# Mutating a minibinder along a strand of an EssD-like domain

The binder covered an exposed β-strand near the target's C-terminus, together with parts of the neighbouring strand and a helical surface alongside. The target was a bacterial type VII secretion system protein EssD-like domain-containing protein. All structures, and every verdict on binding, came from computation rather than measurement.

Target sequence: MYAPNPYGWVDPLGWCVNASVTRGPAGQPLRATATITKADIKKGGTATNASSRSWARSLGNPDDDAGHIIAKLLGGSGGKDGVFPQLKGINRGQFRAFESTIASTVNKRGPVDVELNFIYGSGGTRPTSITYDVYRQGNKILEGIFEN

Starting binder: RLTRLERRAERLARRVERLARRRGVTDLSIEVRRVDRRRPLPPFLYMADDDDRASIRAPIPRDDDDDFDVEVVVRGPARDLSSLSRDVYAEFRR

This is the structural model for those sequences.
């Protein structure tokens, strides 16, 4: 592991999409950015594991999913570095559908830049909402706002 | 005859109209639409159709007694809607 900058730069091992994640004092994600390419989608990311699931639940509720910050489909890591406590309903429905739309767009139109912002209540470590912006060539082409 | 959910959607639509007017945004269409409950209700969603036109879909939170869901759909120029989307979300949350 290289020495991370204060904003949580991506692991140089190259197994997953190069994502930049900034974090709060408890390690909770605040903001994530990445460029998603066809190669990232073809390669895919990594699944969650017991460690990342336990860690996500320590930040959120016992019944939360360890949701990928960047979807596995889009090349995202399922390790502790790549998950957050996600409401089960949105993980299995709305979020997945949105992520599939991103993948389709990349496959049809080329790379996109994504930006997620995680919104918290005062003192909280579980996001209350997530905003997910998608840009192509500098123009916003998608935005989803998810209640968590 | 309008349901409770549809009345809430109409109130949101009127707030969005006022917001757009305050920002000098014209050329918007706003529709209250029933949605088939068999399909997952999308999140609050901005989507560009092409470089020029876009839509915002704002689902009204369910109150469970209806056979359908309800959403407000805003359509207009992509540039205007991309700049308004967060303010529309704020109205949706009220």
């Amino acid at each position: 592991m290289y020495a991370p900058n204060p904003y949580g730069w991506v692991d140089p091992l190259g197994w997953c999409v190069n994502a930049s994640v900034t974090r709060g004092p408890a390690g909770q994600p605040l903001r994530a950015t990445a460029t998603i390419t066809k190669a990232d989608i073809k390669k895919g990311g990594t699944a969650t594991n017991a460690s990342s699931r336990s860690w996500a639940r320590s930040l959120g509720n016992p019944d939360d999913d360890a949701g990928h910050i960047i979807a596995k489909l889009l090349g995202g890591s399922g390790g502790k570095d790549g998950v957050f406590p996600q409401l089960k309903g949105i993980n299995r429905g709305q979020f997945r559908a949105f992520e599939s739309t991103i993948a389709s767009t990349v496959n049809k139109r080329g790379p996109v830049d994504v930006e997620l912002n995680f919104i918290y209540g005062s003192g909280g470590t579980r996001p209350t909402s997530i905003t997910y912006d998608v840009y192509r060539q500098g123009n916003k082409i998608l935005e989803g706002i998810f209640e968590n | 005859r309008l349901t409770r959910l549809e009345r809430r959607a109409e109130r949101l639509a009127r707030r969005v109209e006022r917001l757009a007017r305050r920002r000098g945004v014209t050329d918007l269409s706003i529709e209250v639409r029933r949605v088939d409950r068999r399909r997952p209700l999308p999140p609050f969603l901005y989507m560009a159709d092409d470089d020029d036109r876009a839509s915002i879909r704002a689902p009204i939170p369910r109150d469970d007694d209806d056979d359908f869901d309800v959403e407000v759909v805003v359509r207009g120029p992509a540039r205007d809607l991309s700049s308004l989307s967060r303010d529309v979300y704020a109205e949706f949350r009220r």

The binder's second strand paired with target I141, E143 and I145, while its second helix reached the target's acidic D133, E143 and E147. Each variant was compared with its parent sequence, the best design up to that point. Residues below belong to the binder unless marked as the target's.

## P40D+F44V+S82A+F92R

F44 paired with and rested against target I145, S82 grazed target K140, and P40 and F92 had no steady partners. The modelled interface improved, and this variant became the parent sequence. V44 kept the pairing, D40 met target G93, the A82 backbone hydrogen-bonded to target K140, and R92 formed a salt bridge with target E147. That charge pair and valine's preference for strands may both have helped, though neither was isolated.

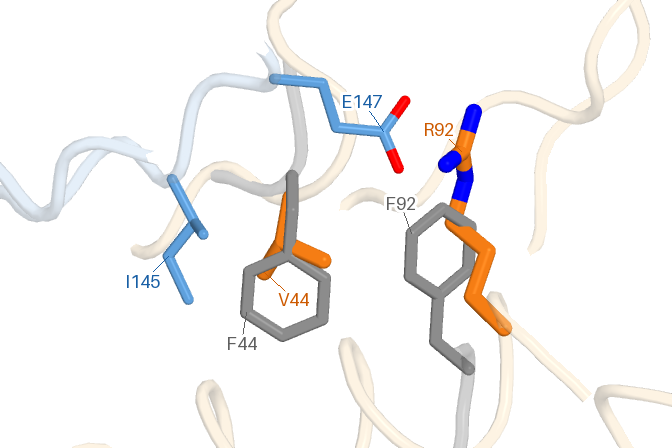
F44V and F92R beside target I145 and E147, with old side chains gray, new ones orange and target residues blue. Each close-up shows one of several predicted models, with close polar atoms joined by dashes; the text follows the consensus of the predictions, so the two can differ.

## M47F+S85E+Y89K+R93L

M47 lay against target L142, S85 and Y89 hydrogen-bonded to target E143 and E147 respectively, and R93 brushed the latter. The variant ranked far lower. No reliable pose emerged, but a glutamate facing target E143 could have been repelled.

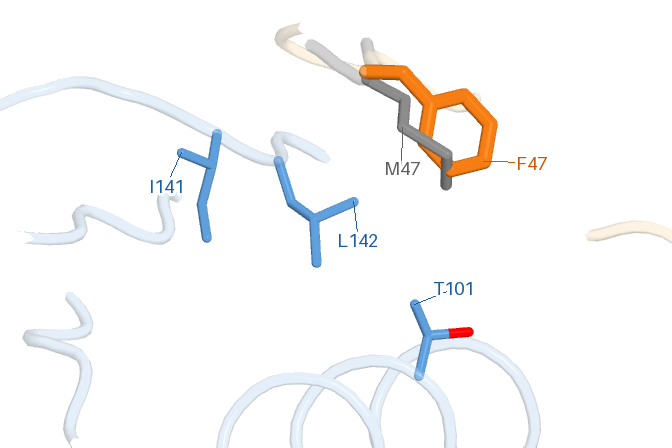
M47F laid onto the parent's pose, near target T101, I141 and L142.

## P43A+S85A

P43 leaned on target E147, and S85 hydrogen-bonded to target E143. The calculation favored the pair, and both were carried forward. A85 made only glancing contacts, while A43 added a backbone hydrogen bond to target I145. Alanine has the amide hydrogen that proline lacks, so better strand pairing is a plausible explanation, although S85A may have contributed.

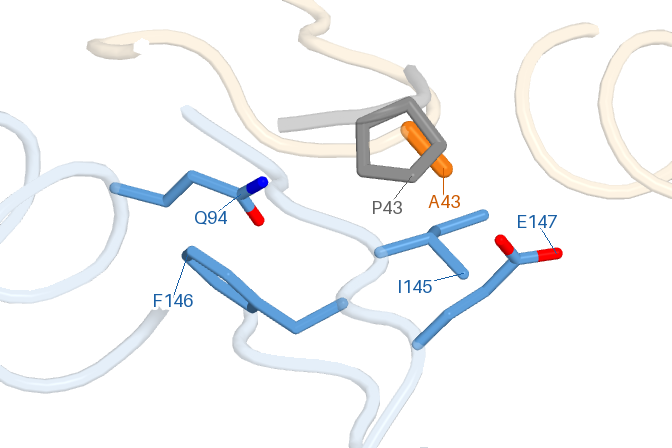
P43A with target Q94, I145, F146 and E147.

## D40P+L41Q+V44F+A82N

D40 skimmed the target's helical surface, V44 paired with target I145, and the L41 and A82 backbones bonded to target Q94 and K140 respectively. A large predicted loss followed. F44 stayed paired, but Q41 and N82 lacked those hydrogen bonds, and the second helix lost some packing. The damage may have been cumulative.

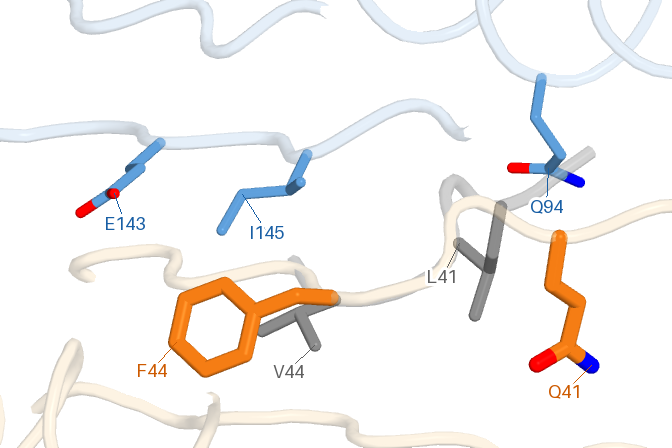
V44F and L41Q near target Q94, E143 and I145.

## L41R+Y89F+R92L+R93E

The L41 backbone bonded to target Q94, while Y89, R92 and, loosely, R93 surrounded target E147. The modelled interface deteriorated sharply. R41 reached target L87 and E147, but the tyrosine hydrogen bond and the R92 salt bridge vanished, as did A43's pairing. Stripping the target glutamate of these polar partners probably contributed.

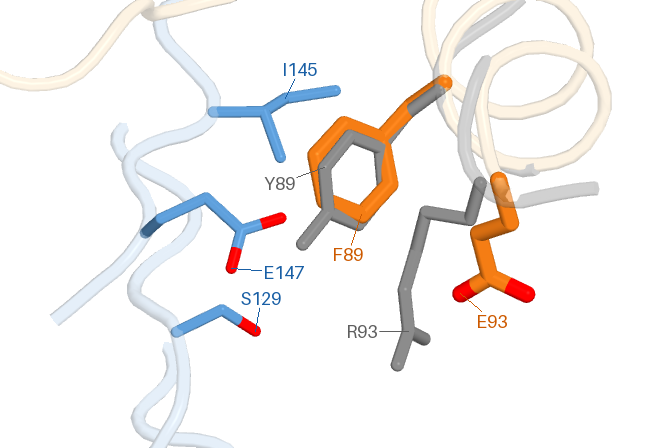
Y89F and R93E with target S129, I145 and E147.

## L41I+V44T+L45M+M47G

L41, V44, L45 and M47 contacted target Q94, I145, F98 and L142, in that order. This combination was strongly disfavored. T44 now faced target F98 and M45 paired with target E143, suggesting that the strand had slipped out of register, perhaps because G47 had no side chain to hold it.

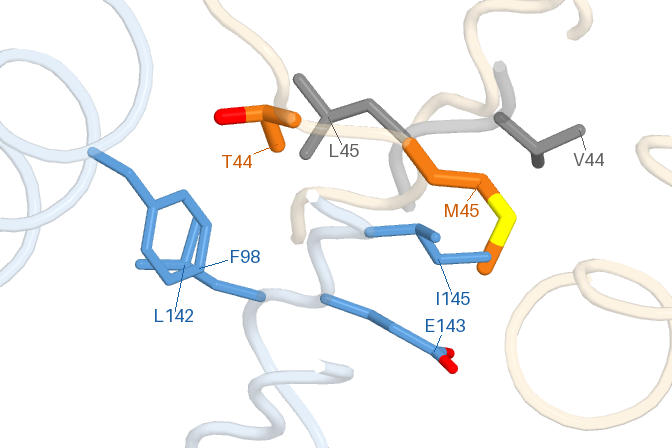
V44T and L45M near target F98, L142, E143 and I145, with the old binder laid onto the new pose.

## R39Y+A43Q+M47F+Y89F

R39 grazed target G93 and Q94, A43 paired with target I145, M47 touched target L142, and Y89 bonded to target E147. The result ranked far below the parent sequence. Q43 gained a hydrogen bond to the target E147 backbone, and both phenylalanines made packing contacts. Losing the tyrosine hydroxyl may have mattered, but the contacts hardly explain so large a drop.

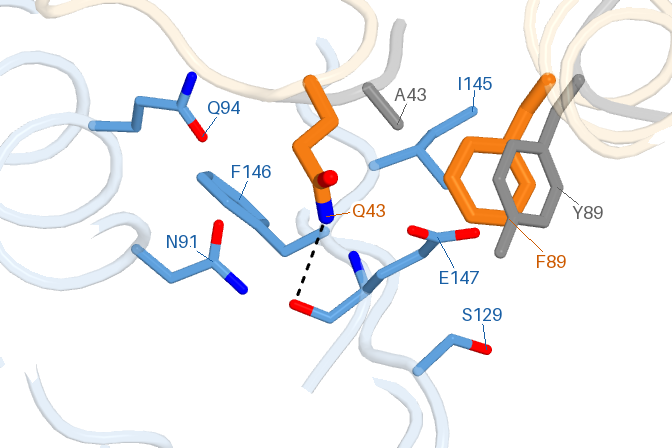
A43Q and Y89F among target N91, Q94, S129, I145, F146 and E147.

## R39H+P42A+M47L+D66N

P42 sat against target G144 and F146, and M47 against target L142, while R39 and D66 skimmed the target's helical surface. The mutations were predicted to be harmful. L47 retained its partner, but A42 lost target G144. Proline's rigid ring may have shaped the entry into the strand.

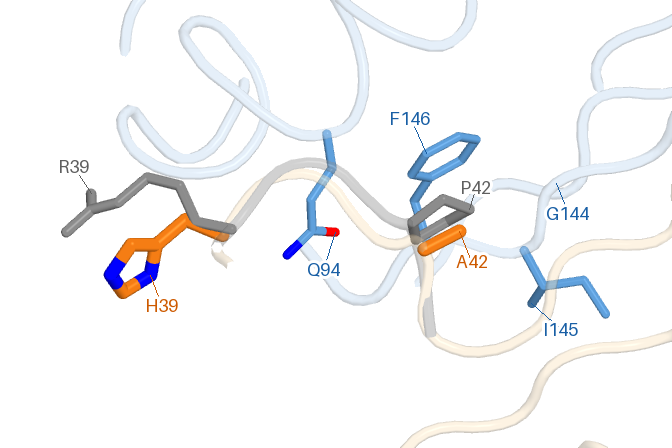
P42A and R39H beside target Q94, G144, I145 and F146.

## D52G+D66E

D52 had no lasting contact, and D66 only brushed target G89. The pair was predicted to be harmless, with no clear gain, and was not kept. Neither new residue engaged the target, consistent with peripheral positions.

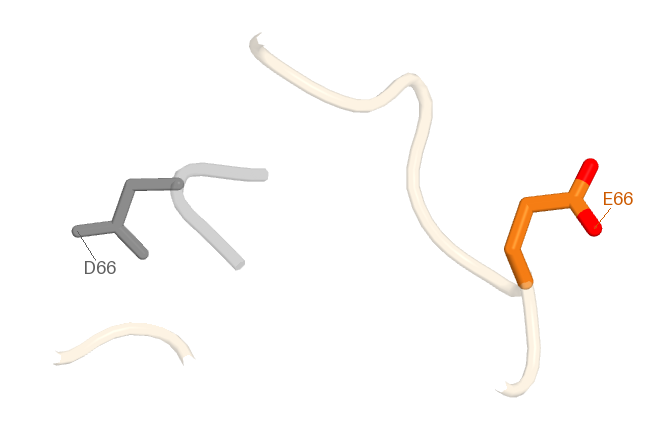
D66E, with the old binder laid onto the new pose and no target residue close enough to draw.

## A43K+M47I

A43 paired with target I145 and touched target E147, and M47 met target L142. The variant ranked lower. Both replacements preserved these contacts, but L41's hydrogen bond and R92's salt bridge disappeared. The lysine may have competed with R92 for the space around target E147.

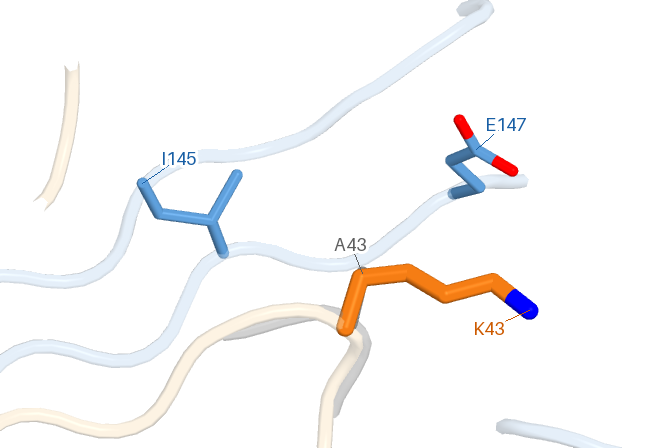
A43K next to target I145 and E147.

## L41Y+A43G+D50M+Y89F

L41, A43 and Y89 hydrogen-bonded to target Q94, I145 and E147 respectively, whereas loop residue D50 had no steady partner. The predicted loss was large, and the binder could not be placed with confidence. A more flexible strand and the missing hydroxyl are possible causes.

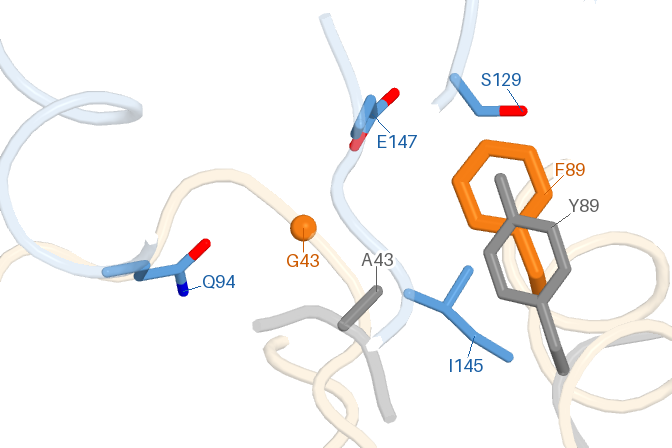
Y89F and A43G with target Q94, S129, I145 and E147.

## R37P+M47D

Loop residue R37 made no stable contact, while M47 rested on target L142. The calculation disfavored this variant. P37 stayed unengaged and D47 still reached the target leucine, but a carboxylate probably suited that hydrophobic spot poorly.

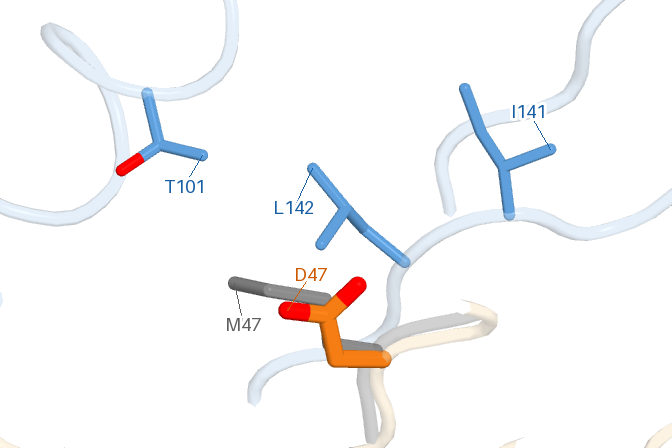
M47D near target T101, I141 and L142.

## P42D+R86Q

P42 covered target G144 and F146, and R86 formed salt bridges with target D133 and E143. Here the modelled interface deteriorated greatly. Q86 retained only the contact with target I145, the D42 backbone bonded to target Q94, and A43 came unpaired. Lost charge complementarity and a rearranged loop could each have been responsible.

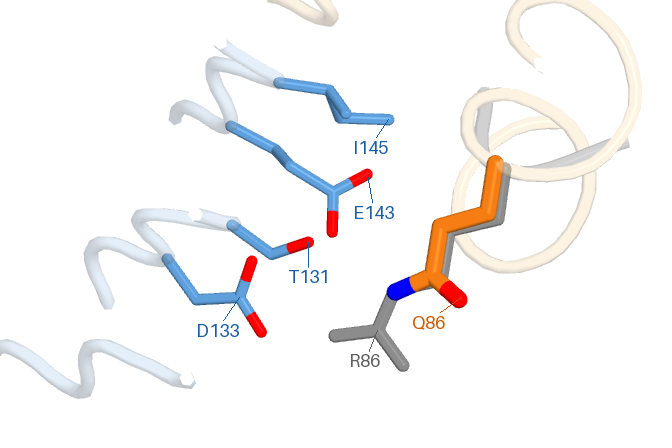
R86Q among target T131, D133, E143 and I145.

## L45M+A48I

L45 touched target F98, and A48 paired with target I141. The ranking was essentially unchanged, so the parent sequence stayed. M45 reached both target F98 and L142, and I48 remained paired, although L41's hydrogen bond was lost. Both strand sites apparently had room for other hydrophobic side chains.

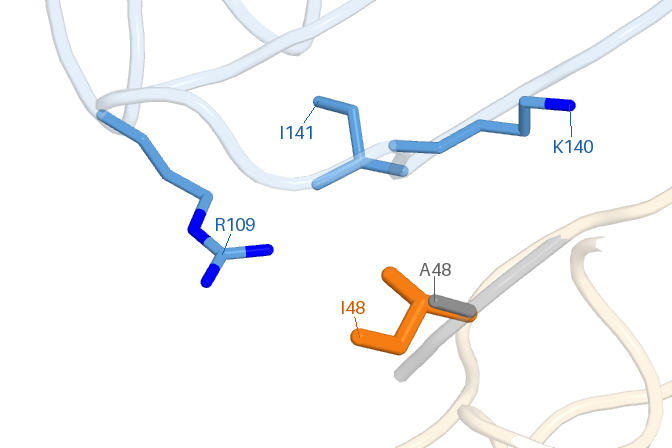
A48I beside target R109, K140 and I141.

## P42G+Y46L+A48H+R93K

Y46 lay along target K140 to E143 and paired with the latter. P42 touched target G144 and F146, A48 paired with target I141, and R93 grazed target E147. The set was predicted to be very harmful. With no dependable pose, a loosened loop and the loss of tyrosine's broad ring remain conjectures.

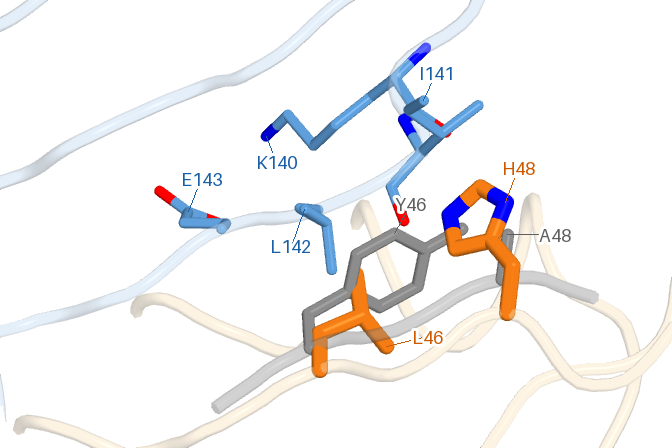
Y46L and A48H laid onto the parent's pose, by target K140, I141, L142 and E143.

## Y46T+A48S+A82L+R93K

Y46 and A48 paired with the target strand, the A82 backbone bonded to target K140, and R93 lightly touched target E147. This variant ranked much lower, and its placement was uncertain. Threonine probably could not cover the surface that tyrosine had, though the other mutations may have shared the blame.

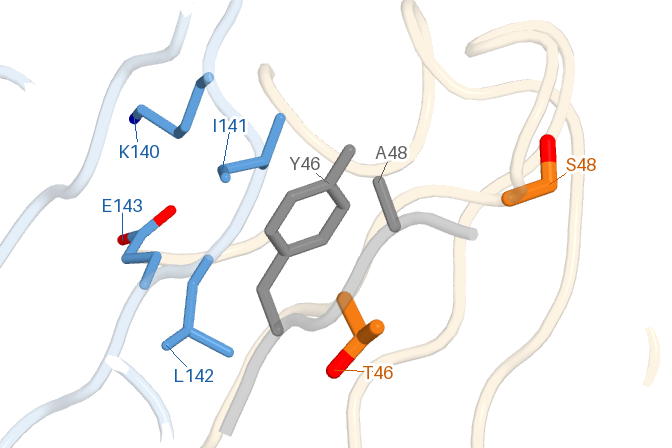
Y46T and A48S with target K140, I141, L142 and E143.

## P40D+P43A+F44V+S82A+S85A+F92R

The best design combined the mutations of the first and third variants. It ranked far higher than the starting binder, and its interface was predicted with confidence.

Final binder: RLTRLERRAERLARRVERLARRRGVTDLSIEVRRVDRRRDLPAVLYMADDDDRASIRAPIPRDDDDDFDVEVVVRGPARDLASLARDVYAERRR

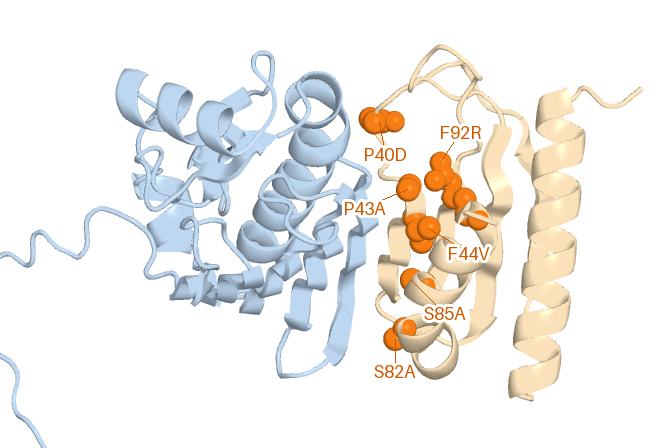
The final complex, with the target pale blue, the binder pale orange and side chains that differ from the start as orange spheres.

The predictions favored a strand paired in register with target I141, E143 and I145. Along it, they preferred P42 at the entry, a small alanine with a free amide at 43, valine at 44, the broad ring of Y46, and hydrophobic side chains at 45 and 47 against target F98 and L142. Methionine at 45 and isoleucine at 48 were tolerated together, whereas every variant that replaced M47 ranked lower.

From the second helix, they favored partners for the target's acids: R86 for target D133 and E143, and the Y89 hydroxyl and R92 for target E147, with alanines sufficing at 82 and 85. Because mutations always came in groups, these individual preferences are inferences. With that caution, the predictions argued against glycine or proline within the strand, acidic residues at 47 or facing the target's carboxylates, and replacing P42, Y46, R86 or Y89.